# Nanobody substitutions against a Neoehrlichia cytoskeletal protein

The surface covered by the binder consisted of strands and loops from both ends and the middle of the target chain, mixing hydrophobic side chains with polar and acidic ones. The target was a polymer-forming cytoskeletal family protein from Neoehrlichia, possibly a single domain of it, and the binder was a 117-residue nanobody. All structures and binding outcomes here were computed predictions, not measurements.

Target sequence: MIDFIECEAFVTHHGNNAQDVQYHGNVNVDYNGTFNTNLQLSSEDMVGTHVHVDGVIHINDNTPYLKIHGDIETSQGISTGTGTFYHDIAGRIDDENNIVFQYDGSSEDIKFLFPQV

Starting nanobody: QVQLQESGGGLVQAGGSLRLSCKASGIPVIKYIMTWYRQAPGKERELVALIQFLGITKTVDSVKGRFTISRDNVQNTVYLEMNNLKPEDTAVYYCNARLQRSEVQYWGQGTQVTVSS

Backbone model:
């Protein structure tokens, strides 16, 4: 029984160093458009890091919007970092008829892909 | 057992309006990509409009502004409101249901729409 629709989510955290940290995962969106999940680290080179994301996709004038809140916890050697972000991202329909949310920021890049086909 | 039952077709003069219905049983329409297709004599079946999870809609350019897809999740029914009908809209209209990322599709039997000049 399918009670959710799956999106793919990508979060890239831009550190004060030159190295970006990338997170990826499937996000289950319920009938109210809400989600709450953890994203997994895309690289095996980093240990003890994760991103928790929660939020809502809603429709205004047939335009999808993603309200997303995220908590980033990173650990690098003896350093522990935390971060919080919140964004409201307008979506679009791409050439393959997917709904795409894309945000390119100074601290985070965010991409949600909501496949149609 | 999944069934899609179209109704509301008929004969109408050019410039007139019709409302097609697709009553679903065995599936909840809110979970599916619900699509209206049409097939005119001698032509291939073509997509007309769709509505998906969360209520995002797509309508092909040839009927944009004239046709509106909607759904009623309580009545488990999808509608196609057709305004300013033209003779070239004459076709058999089919209701289709498909899950995201699924090759399985369900089809109705079709309802004839005939637009006279």
């Amino acid at each position: 029984m399918i009670d959710f629709i799956e999106c793919e989510a990508f979060v890239t955290h831009h550190g004060n160093n030159a190295q970006d940290v990338q997170y990826h995962g499937n996000v289950n969106v319920d009938y109210n458009g809400t989600f709450n999940t953890n994203l997994q680290l895309s690289s095996e080179d980093m240990v003890g890091t994760h991103v928790h994301v929660d939020g809502v996709i809603h429709i205004n004038d047939n335009t999808p919007y993603l309200k997303i809140h995220g908590d980033i916890e990173t650990s690098q050697g003896i350093s522990t970092g935390t971060g919080t972000f919140y964004h409201d991202i307008a979506g679009r329909i791409d050439d393959e008829n997917n709904i795409v949310f894309q945000y390119d920021g100074s601290s985070e890049d965010i991409k949600f892909l909501f496949p149609q086909v | 057992q999944v069934q899609l039952q179209e109704s509301g077709g008929g004969l109408v003069q050019a410039g007139g309006s019709l409302r097609l219905s697709c009553k679903a049983s065995g599936i909840p329409v809110i979970k599916y990509i619900m699509t209206w297709y049409r097939q005119a004599p001698g032509k291939e079946r073509e997509l007309v409009a769709l509505i998906q999870f969360l209520g995002i809609t797509k309508t092909v350019d040839s009927v944009k502004g004239r046709f509106t897809i909607s759904r009623d999740n309580v009545q488990n029914t999808v509608y196609l409101e057709m305004n300013n009908l033209k003779p070239e809209d004459t076709a058999v209209y089919y209701c289709n249901a498909r899950l995201q990322r699924s090759e399985v599709q369900y089809w109705g039997q079709g309802t004839q729409v005939t637009v006279s000049s």

Residues were numbered sequentially along each chain, without an antibody numbering scheme. Each variant was built on, and compared with, the working design, meaning the best so far. All substitutions were in the binder.

## 1. Positions 54 and 101

The first variant had arginine in place of Leu54 (CDR2) and glycine in place of Arg101 (CDR3). Neither original residue had assignable contacts, since the starting design could not be placed reliably on the target. Predicted binding was weaker, and the pair was dropped. The variant's placement was also uncertain, leaving no structural explanation.

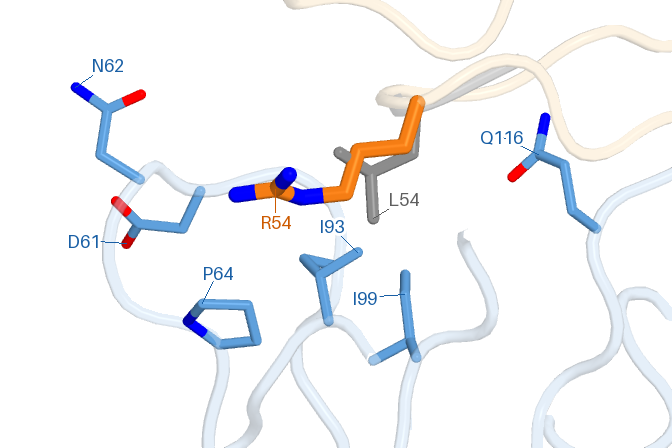
Arginine in place of Leu54 near target Asn62, Ile93 and Ile99, with the old binder laid onto the new pose (old side chain gray, new orange, target blue). Each close-up shows one of several predicted models, with close polar atoms joined by dashes; the text counts only contacts that most of the models share.

## 2. Positions 31 and 52

Glycine in place of Lys31 (CDR1) was combined with isoleucine in place of Gln52 (CDR2), both still without known contacts. Computed binding went up, and this became the working design. A defined pose emerged, with Ile52 against target Ile99 and Val117 and Gly31 grazing target Tyr31. Isoleucine plausibly suited its nonpolar neighbors, although neither substitution was tested alone.

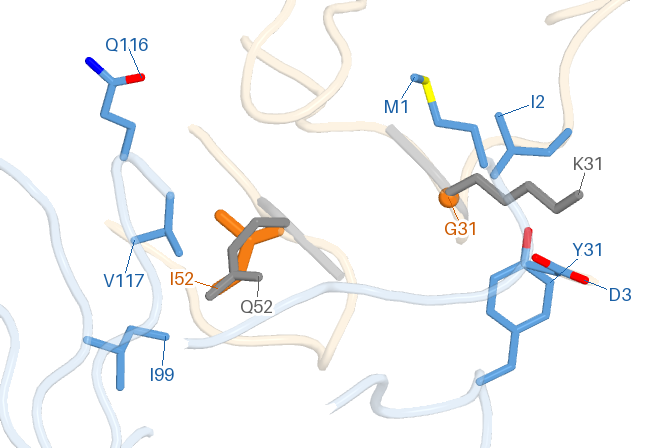
Glycine in place of Lys31 and isoleucine in place of Gln52, with target Tyr31, Ile99 and Val117.

## 3. Position 99

Arginine was introduced in place of Leu99, a CDR3 residue resting on target Ile2. The substitution was predicted to be beneficial and was kept. Arg99 preserved that contact and hydrogen-bonded to the backbone of target Phe4, while Leu54 reached target Gly33. A long stem with a polar tip probably allowed both packing and hydrogen bonding.

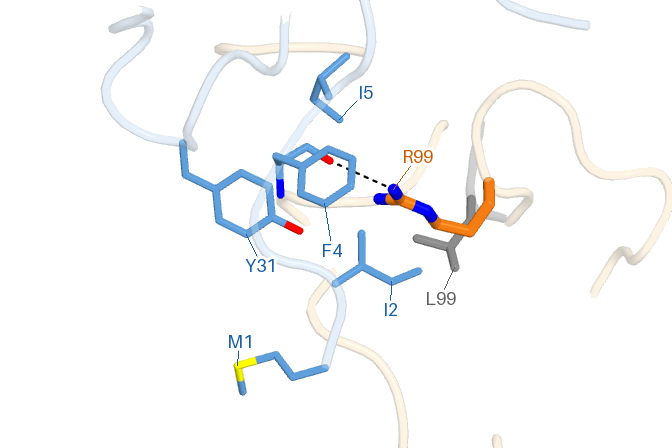
Arginine in place of Leu99, with target Ile2 and Phe4.

## 4. Position 53

This variant carried isoleucine in place of Phe53, whose ring lay against target Ile5, Val29, Ile57, Ile99 and Phe114. Predicted affinity was higher, so it became the working design. Ile53 retained only target Ile99 and Phe114, but Ile52 gained target Ile93 and Asn97, and Leu54 exchanged target Gly33 and Ile59 for Ile5. The smaller side chain may have let CDR2 settle better into this hydrophobic patch.

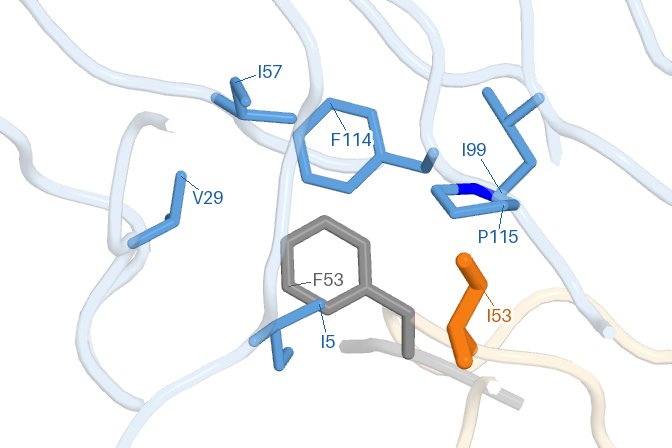
Isoleucine in place of Phe53, with target Ile5, Ile99 and Phe114.

## 5. Position 30

Tryptophan was tested in place of Ile30, which leaned on target Tyr31 from CDR1. The variant was expected to be a much weaker binder and was discarded. It had no reliable pose, perhaps because the loop, as it then stood, could not accommodate the large ring.

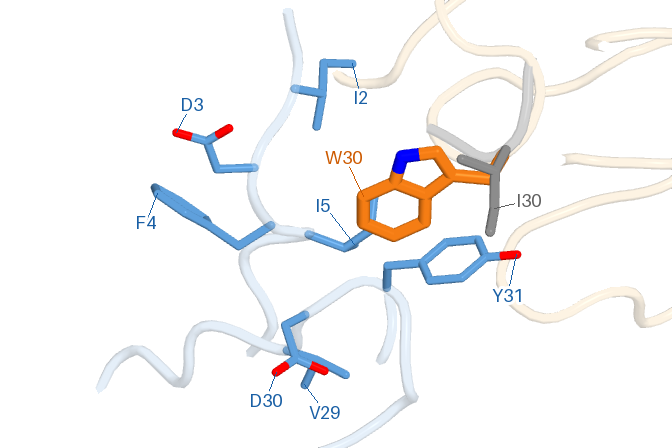
Tryptophan in place of Ile30, with target Ile5, Asp30 and Tyr31.

## 6. Positions 53, 56 and 57

CDR2 received asparagine in place of Ile53, phenylalanine in place of Ile56 and asparagine in place of Thr57. Ile53 had touched target Ile99 and Phe114; Ile56 had nestled among target Ile59, Asn62, Thr63, Pro64 and Ile93; and Thr57 had formed a backbone hydrogen bond to target Asn62. Computed binding fell sharply, and the set was rejected. The pose became uncertain. Polarity at 53 or bulk at 56 could have been responsible.

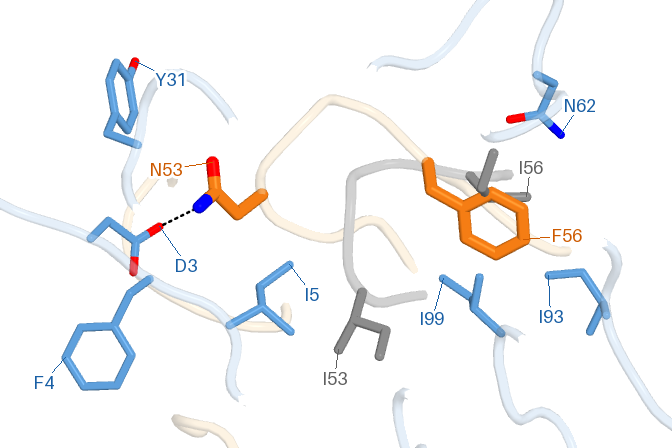
Phenylalanine in place of Ile56 and asparagine in place of Ile53, with target Ile5, Asn62, Ile93 and Ile99.

## 7. Positions 33 and 99

Tyrosine was used in place of both Ile33, which contacted target Gln116, and Arg99, which contacted target Ile2. The pair was predicted to be strongly deleterious and was not kept. No dependable pose remained, so the effects of the two rings could not be separated.

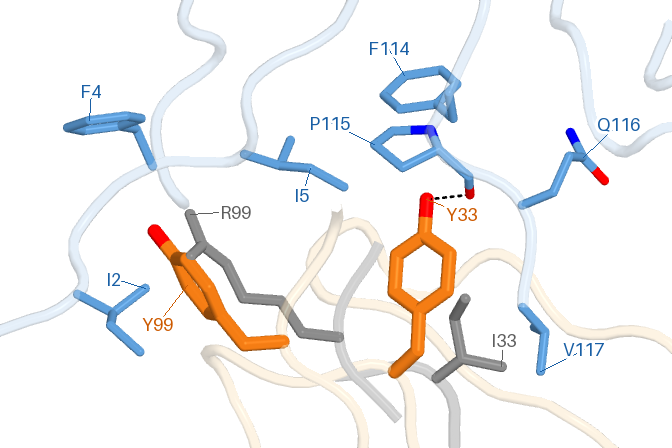
Tyrosine in place of Ile33 and Arg99, with target Ile2, Phe4 and Gln116.

## 8. Positions 54, 56 and 98

This variant combined phenylalanine in place of Leu54, leucine in place of Ile56 and asparagine in place of Arg98. Leu54 had sat against target Ile5, Ile57, Ile99 and Phe114, Ile56 had occupied the site around target Pro64, and Arg98 had hydrogen-bonded to the backbone of target Gln116. Predicted affinity was lower, and the working design stood.

Phe54 spread onto target Val29, Gly33 and Ile59, Leu56 traded target Thr63 for Ile99, and Asn98 made no lasting contact. Ile52 lost target Ile93 and Asn97. Either a shifted CDR2 or the missing hydrogen bond might explain the decline.

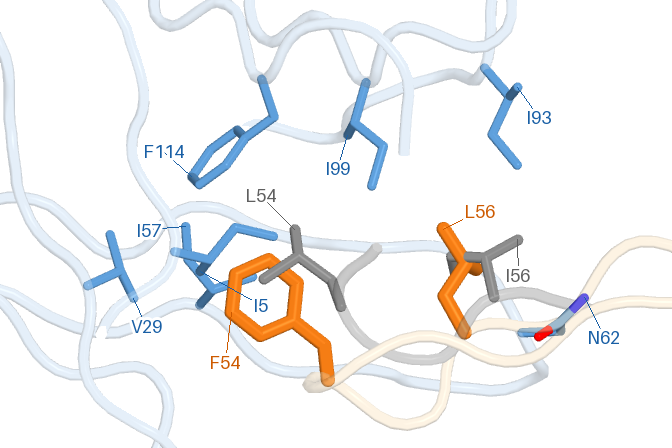
Leucine in place of Ile56 and phenylalanine in place of Leu54, with target Val29, Ile57, Asn62 and Ile93.

## 9. Position 53

Valine was tried in place of Ile53, which touched target Ile99 and Phe114. Predicted binding was stronger, and valine was carried forward. Val53 met target Ile5 and Phe114, and Arg99 gained a salt bridge to target Glu6. The progression from phenylalanine through isoleucine to valine suggested that a compact hydrophobic residue fitted best.

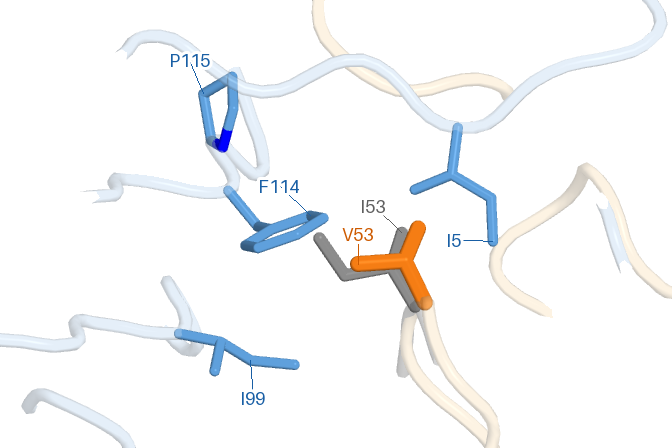
Valine in place of Ile53, with target Ile5, Ile99 and Phe114.

## 10. Position 54

Phenylalanine in place of Leu54 was next examined alone, at the patch formed by target Ile5, Ile57, Ile99 and Phe114. Computed binding went down, so leucine stayed. The ring added target Val29 and Ile59, but Ile52, Val53 and Ile56 lost target Asn97, Phe114 and Asn62, respectively. Its extra reach apparently came at its neighbors' expense.

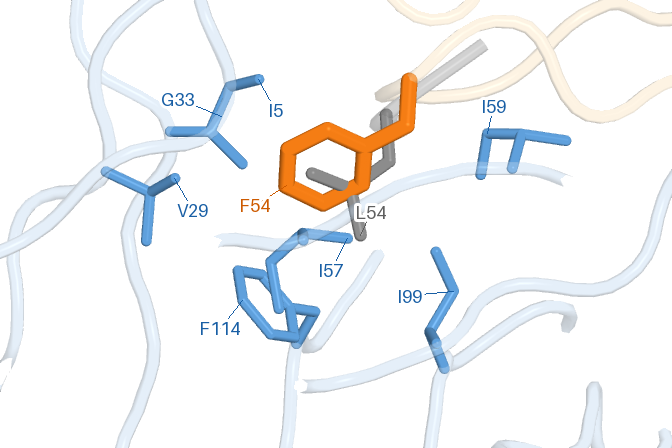
Phenylalanine in place of Leu54, with target Val29, Ile57, Ile59 and Phe114.

## 11. Position 99

Serine was put in place of Arg99, which engaged target Ile2, the Phe4 backbone and Glu6. Predicted affinity was far lower, and arginine was retained. Ser99 merely brushed target Ile2, and Ile52 and Val53 also lost contacts. A short, uncharged side chain probably could not replace arginine's reach or its polar interactions.

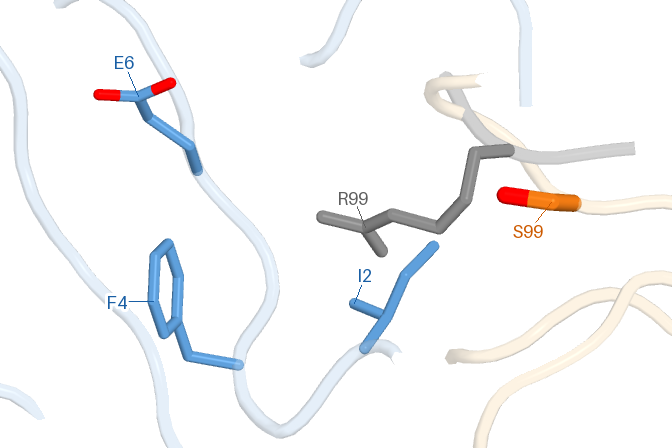
Serine in place of Arg99, with target Ile2, Phe4 and Glu6.

## 12. Position 101

The next variant had glycine in place of Arg101, which formed a salt bridge with target Glu8, lay against Pro115 and Val117, and shared a main-chain hydrogen bond with Gln116. This was predicted to be highly deleterious and was dropped. Of those interactions only the main-chain bond survived, and neighboring Arg98 and Arg99 lost packing too. The side chain thus appeared to help anchor CDR3.

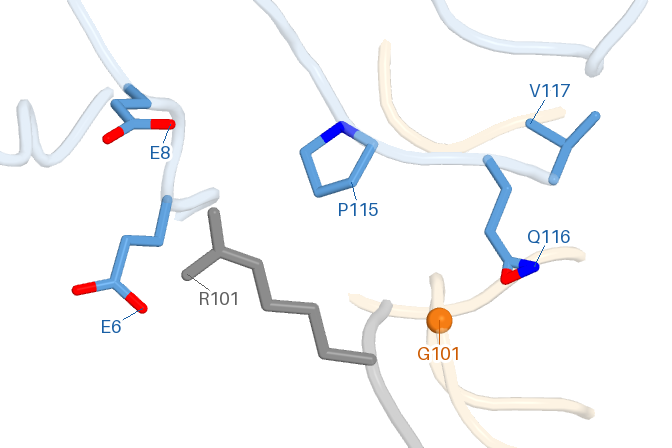
Glycine in place of Arg101, with target Glu8, Pro115, Gln116 and Val117.

## 13. Position 30

Tryptophan in place of Ile30, still touching target Tyr31, was retested now that Val53 was present. Predicted binding was much weaker, and the working design stood. The pose was again unresolved, suggesting that the CDR2 change had not helped CDR1 accept the ring.

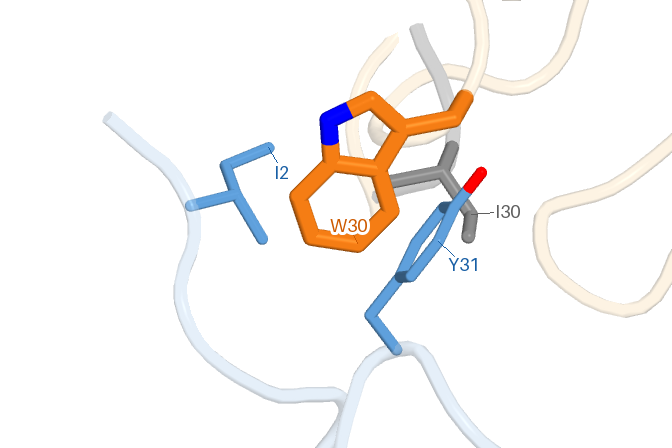
Tryptophan in place of Ile30, with target Ile2 and Tyr31.

## 14. Positions 54 and 57

Valine in place of Leu54 was paired with glutamine in place of Thr57. The original residues had contacted the hydrophobic patch around target Ile57 and, through a backbone hydrogen bond, target Asn62. Computed binding dropped steeply, and both substitutions were discarded. The binder could not be placed with confidence. Valine may have been too short for the patch, though this variant could not establish that.

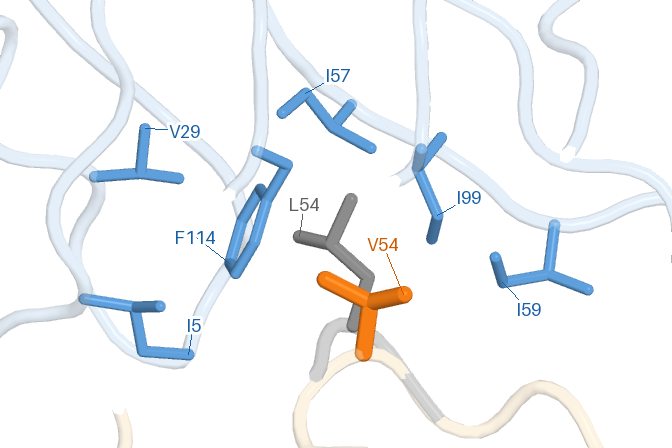
Valine in place of Leu54, with target Ile5, Ile57, Ile99 and Phe114.

## 15. Position 57

Glutamine in place of Thr57, the partner of target Asn62, was then tested separately. It was predicted to be essentially neutral, and threonine stayed. The backbone hydrogen bond persisted, probably because it needed no particular side chain. Elsewhere, Val53 gained target Ile99 and Arg99 lost its salt bridge. The result implicated Val54 in the preceding decline.

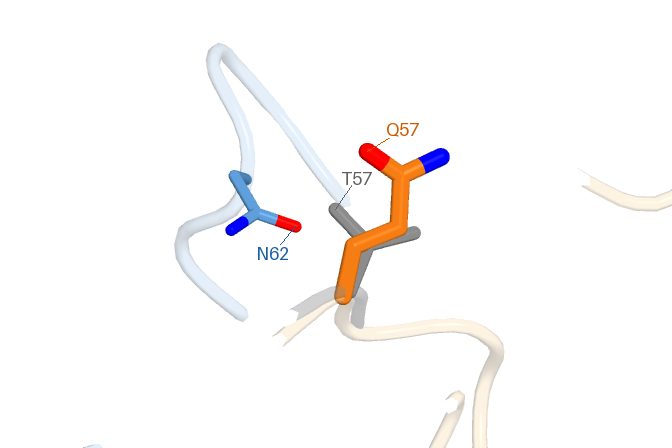
Glutamine in place of Thr57, with target Asn62.

## 16. Position 31

Glutamate was introduced in place of Gly31, which only skimmed target Tyr31. Predicted affinity was much lower, and glycine remained. Glu31 and Val53 now pressed on that tyrosine, while Ile30 lost it, Pro28 left target Met1 and Ile52 left target Ile93. Negative charge may have been unwelcome near target Asp3 and Asp30.

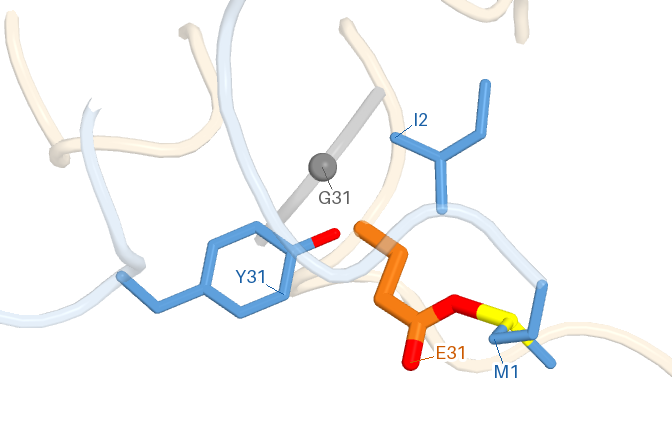
Glutamate in place of Gly31, with target Met1, Ile2 and Tyr31.

## 17. Positions 52, 56 and 100

This variant had threonine in place of Ile52, tyrosine in place of Ile56 and serine in place of Gln100. Ile52 had covered target Ile93, Asn97 and Ile99, Ile56 had filled the site around target Pro64, and Gln100 had hydrogen-bonded to the backbones of target Glu6 and Pro115. It was expected to be a far weaker binder and was rejected. No credible pose remained, and with three interface residues altered, none could be singled out.

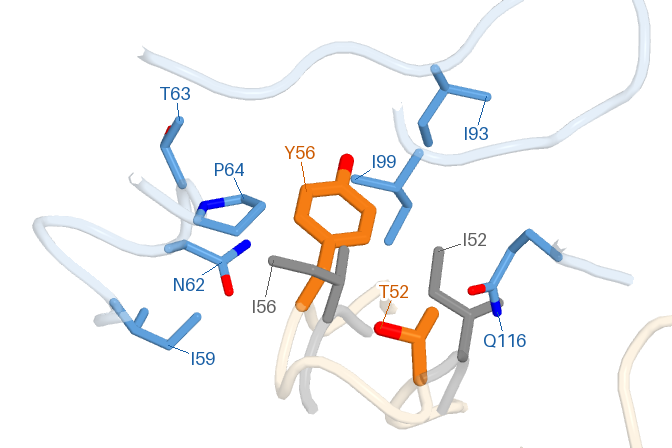
Tyrosine in place of Ile56 and threonine in place of Ile52, with target Pro64, Ile93 and Ile99.

## 18. Positions 30, 31 and 33

CDR1 received tryptophan in place of Ile30, leucine in place of Gly31 and leucine in place of Ile33. The first two had touched target Tyr31, glycine only faintly, and Ile33 had touched target Gln116. Computed binding went up, making this the working design.

Trp30 lay across target Asp3, Ile5, Asp30 and Tyr31, Leu31 met target Asp3, Phe4 and Ile5, and Leu33 scarcely reached target Gln116. Ile52 gained target Gln116 as Arg98 lost it, and framework Asn73 reached target Tyr31. Because tryptophan alone had twice lowered predicted affinity, one or both leucines probably allowed the loop to seat it.

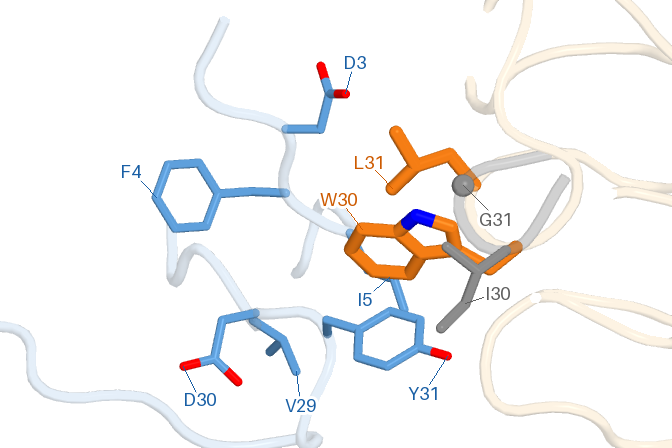
Tryptophan in place of Ile30 and leucine in place of Gly31, with target Asp3, Phe4, Ile5, Asp30 and Tyr31.

## 19. Position 50

Threonine was placed in CDR2 in place of Leu50, which made only marginal contact with target Asn97. Predicted binding was far weaker, and leucine was kept. Thr50 had no persistent target contact, Ile52 lost target Ile93, and Leu54 lost target Ile5. Leucine's own contact hardly explained so large an effect; it may have supported the loop's shape.

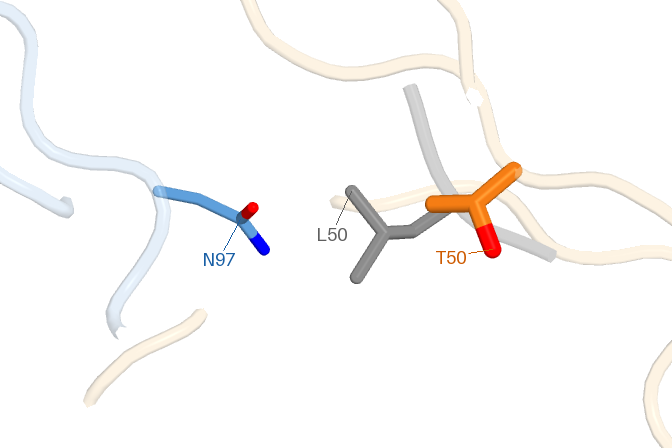
Threonine in place of Leu50, with target Asn97.

## The final design and the target's preferences

Variant 18 was the best overall, with a confidently modelled interface and far stronger predicted binding than the start. It had acquired Trp30, Leu31, Leu33, Ile52, Val53 and Arg99.

Final nanobody: QVQLQESGGGLVQAGGSLRLSCKASGIPVWLYLMTWYRQAPGKERELVALIIVLGITKTVDSVKGRFTISRDNVQNTVYLEMNNLKPEDTAVYYCNARRQRSEVQYWGQGTQVTVSS

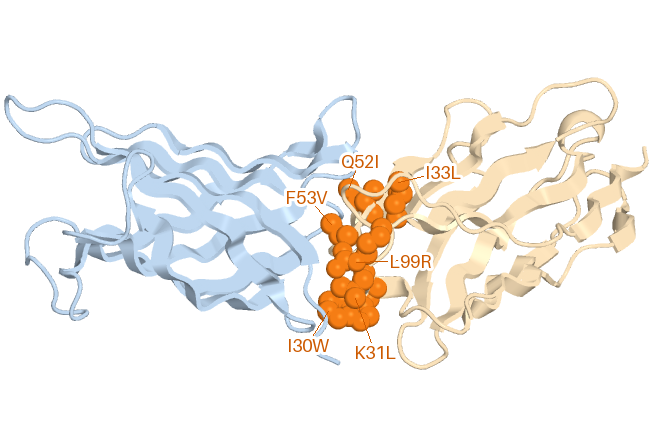
The final complex, with the target pale blue, the binder pale orange and side chains differing from the start as orange spheres.

The predictions favored well-fitted aliphatic side chains in CDR2 over target Ile5, Ile57, Ile59, Ile93, Ile99 and Phe114: isoleucine at 52 and 56, valine at 53 and leucine at 54, supported by Leu50. The evidence for 52 and 56 came only from combined substitutions. Position 57 bonded through its backbone and accepted glutamine, while Lys58 hydrogen-bonded to target Asn97.

In CDR3, the predictions favored long polar side chains: Arg99 for the target Phe4 backbone and Arg101 for salt bridges to target Glu6 and Glu8, with Gln100 bonding to the target backbone between them. In CDR1, they favored Trp30 only when accompanied by Leu31 and Leu33. They argued against phenylalanine at 53 or 54, valine at 54, glutamate at 31, threonine at 50, and very small residues at 99 or 101.